Fitting a nanobody to a LysR family regulator from Bordetella hinzii

How does a binder cover a surface where oily side chains lie among polar groups that must give up water to be buried? This site on a LysR family transcriptional regulator from Bordetella hinzii poses that problem. Its helices mix phenylalanine and isoleucine with glutamine, histidine and charged residues, beside an N-terminal strand with backbone groups available for hydrogen bonding.

The target sequence is: MNRNLSLRHFRAFVAVAKTGSFTVAAKDLFLTQSALTATIQQFEEEIGFKLFDRSTRRVNLTAEAERFEAQAEHILRQFGLAPLLRTDQMA

The starting nanobody is: QVQLQESGGGLVQAGGSLRLSCAASGSTDSIVVMGWYRQAPGKEREQVAGILSSGSTTYADSVKGRFTISRDNDTVYLQMNSLKPEDTAVYYCAAFVLDRGREDYVRLYWGQGTQVTVSS

Predicted structure:
């Protein structure tokens, strides 16, 4: 039940949420699309709910993810990590 | 280490109210998000309400105007008014806790859950 979550999970989620594109988010994070997809899937398993609706051609947040996005951004700020789109793309 | 203890669940008639409590204990200084989730039989777990350490709150559309999340120190409350049979579920408290050290990560803690049953 209790899980340790990597900050890379939170960054991956926020990047896809902000850009609306796995392709763009993967480039921004210096990942392959398959690595990003796997990271998001692992995150969904760990938090217990789906983050993206994959039933359409577009990347859409689930209702749960829309509420979770602000929480994820808040968490990243507490570690001094802004979302990729809000800060430079330093490694 | 954080432990979460829920209380306040029970059986209530439609239109009634309940107040859930979630007391956090242990290393609580680094809790940055707390929230309530629920899961009904045969359904996926859904977020009901969340509260940030800044005080900002979020709610599922299905509970807006009826439920209120609040926090007093290390205890989070969910005031549930105008309850409907579709609110019947196990309600779980969750906490996201920063763990700073050699490696930074976030710990996600879940309570054991408290049953809410709303009869018509």
């Amino acid at each position: 039940m209790n899980r340790n979550l990597s900050l890379r999970h939170f960054r991956a989620f926020v990047a896809v949420a902000k850009t609306g594109s796995f392709t763009v988010a993967a480039k921004d994070l210096f990942l392959t699309q398959s690595a990003l997809t796997a990271t998001i899937q692992q995150f969904e398993e760990e938090i217990g709910f789906k983050l993206f609706d994959r039933s359409t051609r577009r990347v859409n947040l689930t209702a749960e993810a829309e509420r979770f996005e602000a929480q994820a951004e808040h968490i990243l700020r507490q570690f001094g990590l802004a979302p990729l789109l809000r800060t430079d793309q330093m490694a | 280490q954080v432990q979460l203890q829920e209380s306040g669940g029970g059986l209530v008639q439609a239109g009634g109210s309940l107040r859930l409590s979630c007391a956090a204990s242990g290393s609580t200084d680094s809790i940055v998000v707390m929230g309530w989730y629920r899961q009904a039989p045969g359904k996926e777990r859904e977020q009901v309400a969340g509260i940030l350490s800044s005080g900002s709150t979020t709610y599922a559309d299905s509970v807006k105007g009826r439920f209120t999340i609040s926090r007093d120190n290390d205890t989070v409350y969910l005031q549930m008014n105008s309850l409907k049979p579709e609110d019947t579920a196990v309600y779980y408290c969750a906490a996201f806790v920063l763990d700073r050290g050699r490696e930074d990560y976030v710990r996600l803690y879940w309570g054991q859950g408290t049953q809410v049953t709303v009869s018509s």

None of these binders has been made or tested; all structures and binding effects are predictions. Residues are numbered sequentially along each chain, without an antibody numbering scheme. Each candidate is built from and compared with the baseline, the best design so far.

Candidate 1. Think of L52→H, F96→W and Y105→T as a large downgrade to predicted binding. In the baseline, F96 of CDR3 nestles among target L5, F10, F68 and I75, while binder L52 meets target Q71 and H74, and binder Y105 meets target N4. Tryptophan may be too bulky for that hydrophobic cluster, but the candidate cannot be placed reliably, and any of the edits could be responsible.

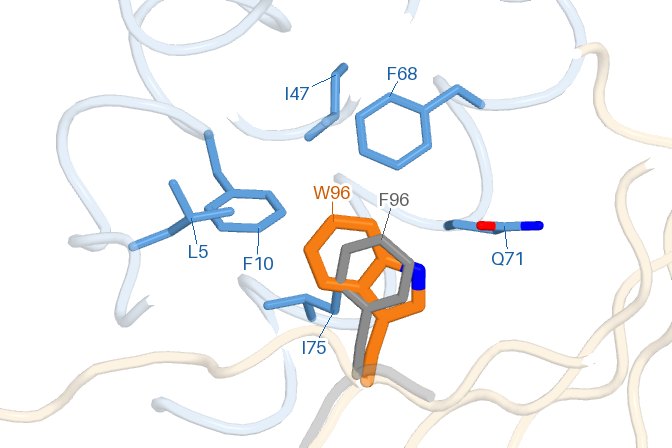
F96→W, with the old side chain gray, the new one orange, and target L5, F10, I47, F68, Q71 and I75 blue. Throughout, dashed lines are the polar contacts of just the one model drawn; some don't hold up in repeat predictions, and the text doesn't count them.

Candidate 2. Under L108→V alone, predicted affinity moves sharply downward. L108 of CDR3 pairs its backbone with target R3 and lays its side chain against target L5 and I47. The new geometry is uncertain, but valine is shorter and branches nearer the backbone, so it plausibly fails to fill the same space.

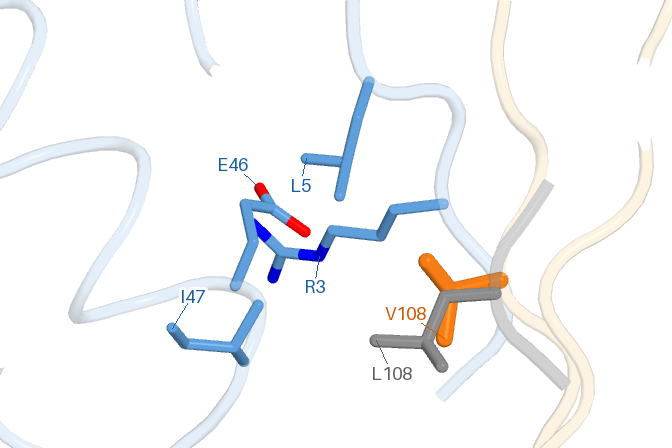
L108→V beside target R3, L5, E46 and I47.

Candidate 3. Swap in V32→T, F96→M, R107→F and Y109→I, and the nanobody ends up a weaker predicted binder. In the baseline, these positions touch target Q78, the hydrophobic cluster, R3 and N4 (lightly), and N2, respectively. Flexible methionine may fill the cluster less well than a flat ring, though no dependable structure emerges to separate the effects.

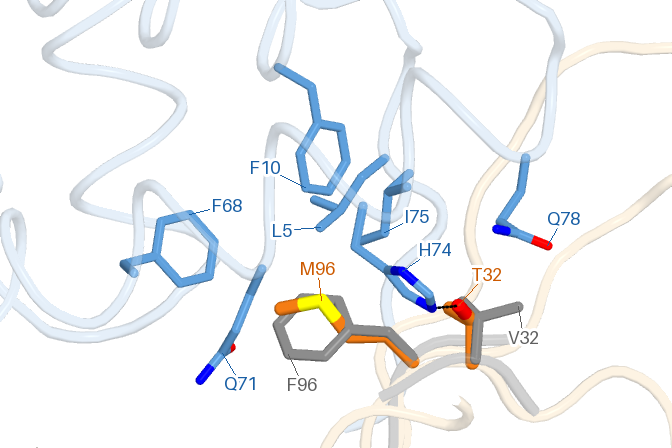
F96→M and V32→T among target L5, F10, F68, H74, I75 and Q78.

Candidate 4. Once S54→D, T58→I and L98→I are made, the binder is expected to grip more tightly than the baseline does. In CDR2, glancing contacts become real packing: D54 against target H74, and I58 against target R67 and Q71. In CDR3, I98 keeps leucine's partners, target Q78 and F79. Elsewhere, binder V106 gains target I75 while binder L108 loses target L5. Fuller CDR2 packing is a plausible cause, though no edit is isolated. All three carry forward as the new baseline.

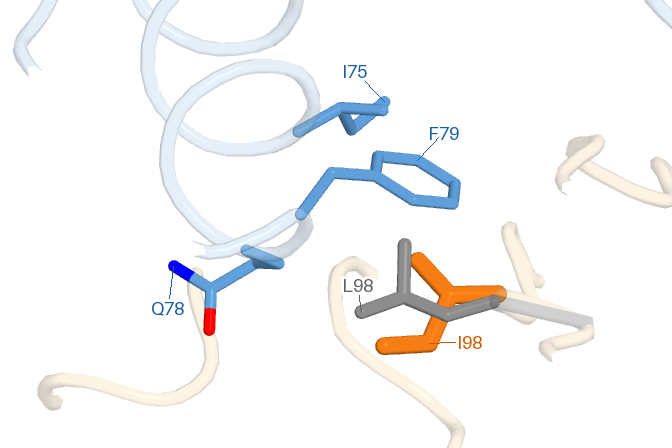
L98→I beside target I75, Q78 and F79.

Candidate 5. Think of V33→K, I58→Y, F96→W and R100→W as a severe downgrade to modelled binding. Binder V33 normally rests on target Q71 and I75, where lysine could bury a charge. Binder R100 hydrogen-bonds to the backbone of target Q78, and replacing it puts that bond at risk. Larger side chains at 58 and 96 may also crowd the helix, but the complex is too uncertain to tell.

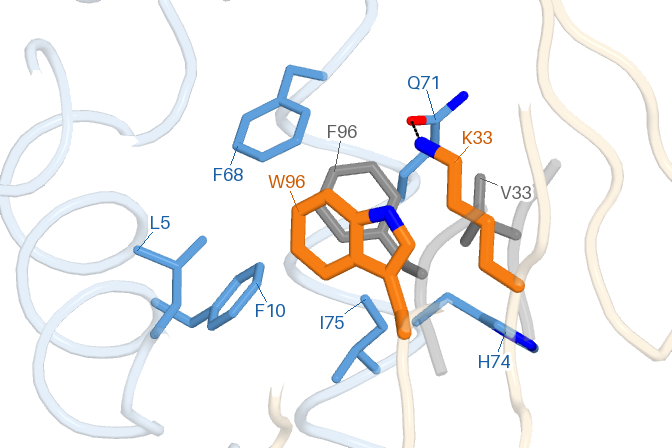
F96→W and V33→K among target L5, F10, F68, Q71, H74 and I75.

Candidate 6. Under D54→S, I58→D and I98→L, computed affinity moves downward. Binder S54 only grazes target H74, and D58 trades packing on target R67 and Q71 for a hydrogen bond to Q71. Binder L98 keeps the same partners, while V106 loses target I75 and L108 regains target L5. A new hydrogen bond apparently need not repay lost packing.

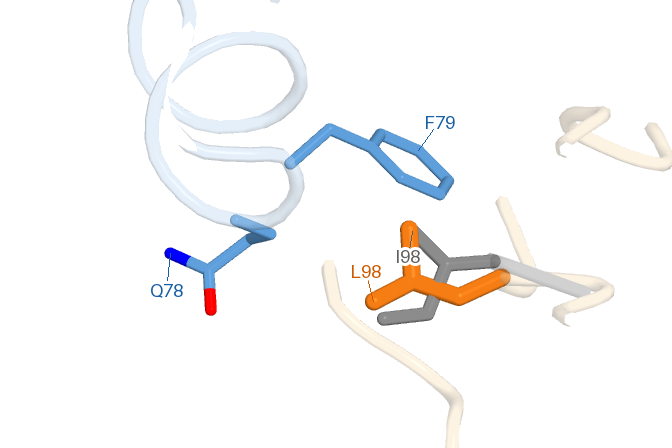
I98→L beside target Q78 and F79.

Candidate 7. Swap in S30→I, D54→S, I58→T and R102→L, and the prediction is a much weaker binder, with no trustworthy placement. Binder S30 and R102 have no steady target contacts in the baseline. The other edits restore the CDR2 residues that only brushed target H74, R67 and Q71, which may explain a loss but hardly its size.

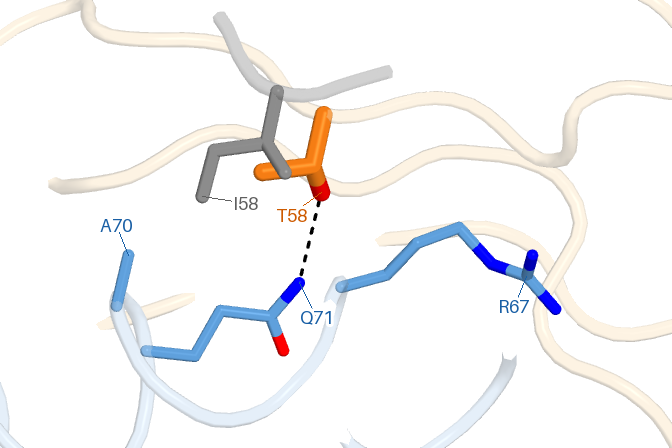
I58→T beside target R67, A70 and Q71.

Candidate 8. Once V32→R, F96→W, D104→E and L108→E are made, the predicted grip is far looser than the baseline's. Binder V32 and D104, which lie against target Q78 and F79 respectively, both lengthen, and the ring at 96 grows. Glutamate at 108 puts a charge where leucine touches nonpolar target I47. Crowding and charge burial are both suspects, since the new contacts are unresolved.

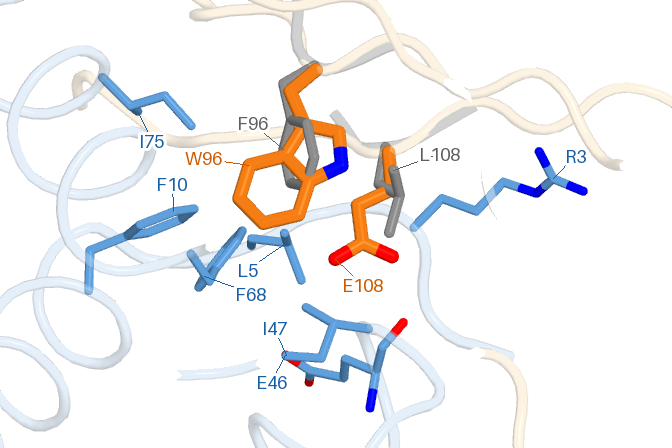
F96→W and L108→E, overlaid on the baseline pose, with target R3, L5, F10, I47, F68 and I75.

Candidate 9. Think of D54→S, Y105→R and L108→E as a large downgrade to expected binding. The replaced residues lean on target H74, N4 and I47, respectively, and the candidate finds no convincing position. F96 is intact here, so L108→E, shared with candidate 8, draws suspicion: a carboxylate is costly to strip of water. It is still not isolated.

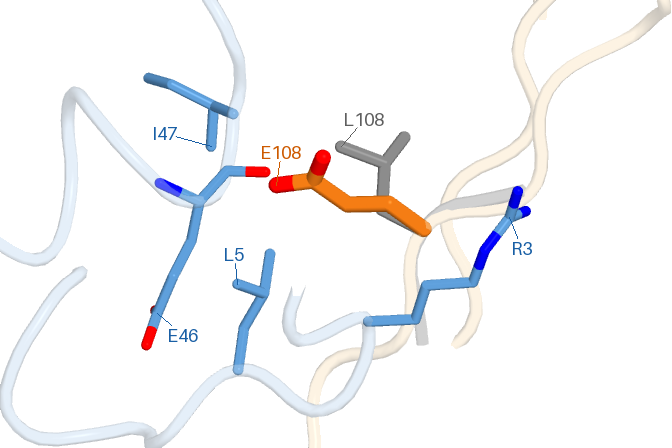
L108→E, overlaid on the baseline pose, with target R3, L5, E46 and I47.

Candidate 10. Under R107→N alone, modelled affinity falls steeply. In this baseline, R107 of CDR3 hydrogen-bonds to target N4. Asparagine can also form hydrogen bonds but may be too short to keep this one. With no reliable structure, that is only a guess about this particular version of the loop.

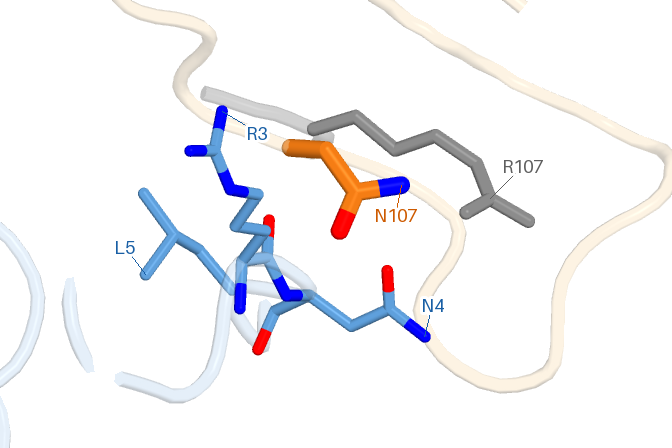
R107→N, overlaid on the baseline pose, with target R3, N4 and L5.

Candidate 11. Swap in L52→P, Y59→L, D104→N and Y105→H, and the computed result is a weaker binder. Binder P52 keeps target H74 but loses Q71, and H105 only skims target N4, where tyrosine packed. Binder L59 still brushes target R67, and N104 still meets target F79. Thinner packing at 52 and 105 is a reasonable explanation.

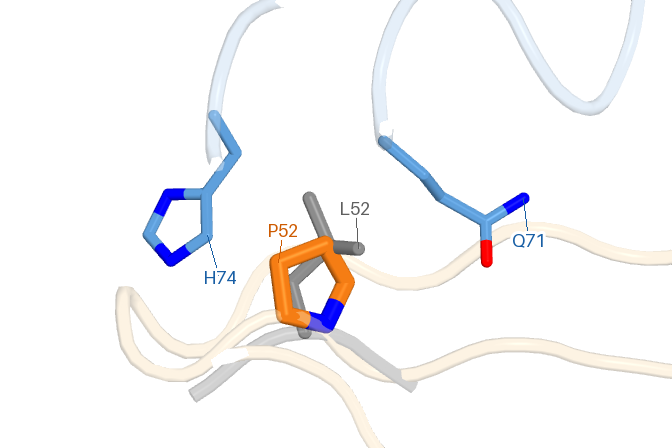
L52→P beside target Q71 and H74.

Candidate 12. Once V32→A is made, the binder is predicted to hold the target more tightly. This CDR1 residue loses its packing on target Q78 but keeps its hydrogen bond to target H74, which uses the binder's backbone. Meanwhile, binder D104 gains target L7 and binder L108 regains target L5. The smaller side chain may let CDR3 settle closer to the target's N-terminal segment. This candidate becomes the baseline.

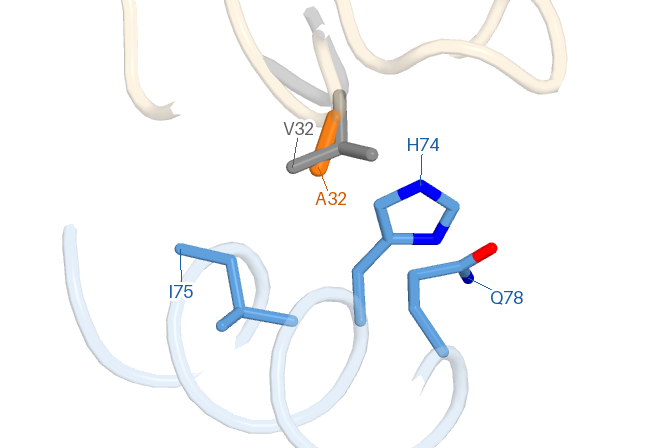
V32→A beside target H74, I75 and Q78.

Candidate 13. Think of I58→A, D99→P and V106→I as a major downgrade to predicted binding. Binder V106 pairs its backbone with target L5 and fits among target F10, I75 and F79, where an extra carbon may clash. Proline could distort CDR3 at 99, which only grazes target F79, and alanine at 58 offers target R67 and Q71 little surface. The model is too uncertain to choose among these.

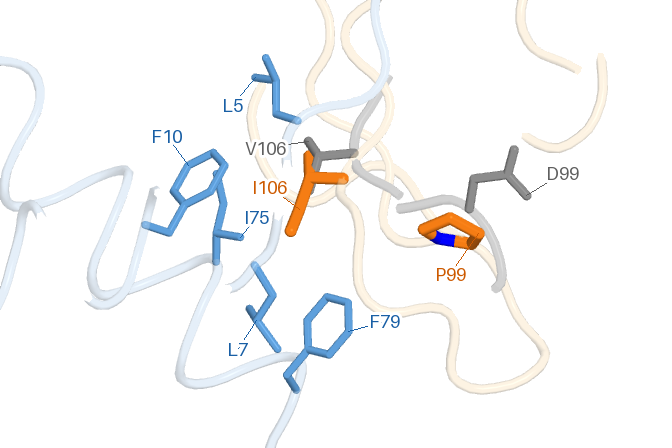
V106→I and D99→P among target L5, L7, F10, I75 and F79.

Candidate 14. Under R107→N, now on the baseline carrying A32, expected affinity moves downward. Arginine both hydrogen-bonds to target N4 and lies against it, whereas asparagine merely brushes target R3 and N4, and the binder shifts position. In this setting, nothing seems to compensate for the lost contact.

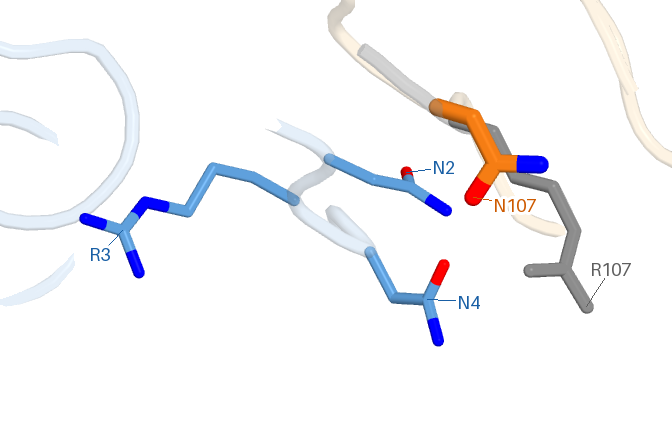
R107→N beside target N2, R3 and N4.

Candidate 15. Swap in I58→T, Y105→T and R107→N, and the nanobody is modelled as a weaker binder. Binder T58 hydrogen-bonds to target Q71 but gives up isoleucine's packing there and on R67. Binder N107 lacks the bond to target N4, and L108 loses target L5. Position 105 makes only light contact before and after, so the other edits are likelier causes.

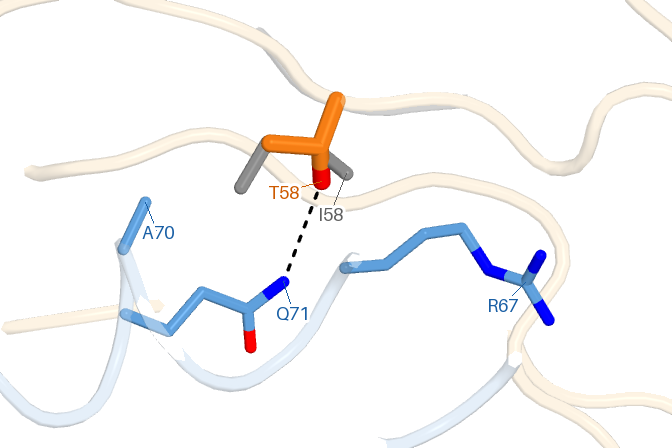
I58→T beside target R67, A70 and Q71.

Candidate 16. Once S53→D, D54→F and L108→Y are made, the computed grip is far looser than the baseline's. Binder S53 hydrogen-bonds to target H74 and D54 rests against it, so the histidine's surroundings change considerably. Tyrosine may also overfill leucine's place beside target L5. No credible arrangement emerges to check either idea.

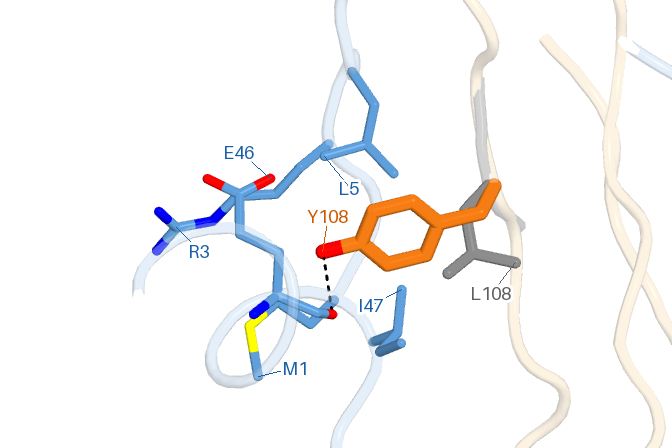
L108→Y among target M1, R3, L5, E46 and I47.

Candidate 17. Think of V97→A, G101→E, Y105→T and R107→N as an upgrade to predicted binding. The edited residues' own contacts do not explain it: 97 and 101 have no steady ones, 105 stays marginal, and 107 again loses its bond to target N4. Elsewhere, binder D104 gains a backbone-to-backbone hydrogen bond with target L7, while binder R100 releases target Q78 and F79. Perhaps CDR3 rearranges so that longer backbone pairing makes R107 dispensable. All four edits enter the baseline together.

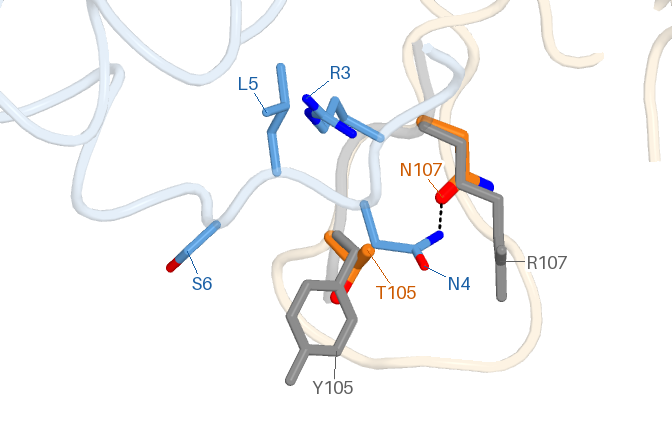
Y105→T and R107→N beside target R3, N4, L5 and S6.

Candidate 17 is the best design overall, with a confidently modelled interface and far better predicted binding than the start. It carries V32→A, S54→D, T58→I, V97→A, L98→I, G101→E, Y105→T and R107→N.

Its sequence is: QVQLQESGGGLVQAGGSLRLSCAASGSTDSIAVMGWYRQAPGKEREQVAGILSDGSTIYADSVKGRFTISRDNDTVYLQMNSLKPEDTAVYYCAAFAIDREREDTVNLYWGQGTQVTVSS

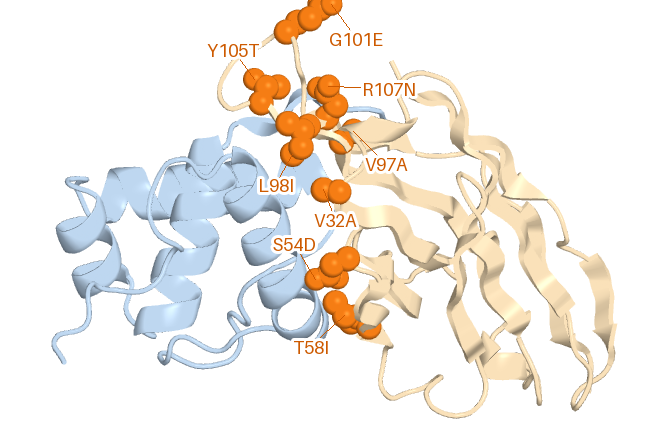
The final complex, with the target pale blue, the binder pale orange, and side chains that differ from the start as orange spheres.

For this target, the predictions favor a CDR3 that pairs backbone to backbone with the N-terminal segment: binder 104, 106 and 108 with target L7, L5 and R3. Around that pairing they favor closely sized hydrophobic side chains, with F96 among target L5, F10, F68 and I75, V106 against target F10, I75 and F79, and L108 against target L5 and I47. Of these, only leucine at 108 is supported by a single edit.

Along the target helix from R67 to F79, the predictions favor aliphatic packing from binder V33, L52, I58 and I98, a small alanine at 32, and polar S53 and D54 beside target H74.

They disfavor valine at binder 108 and, on the weaker evidence of combined edits, charge or a ring at 108, tryptophan or methionine at 96, and trading packing at 58 for a hydrogen bond. Position 107 depends on context: asparagine lowers predicted affinity on its own yet appears in the best design, so it is best judged together with the rest of its loop.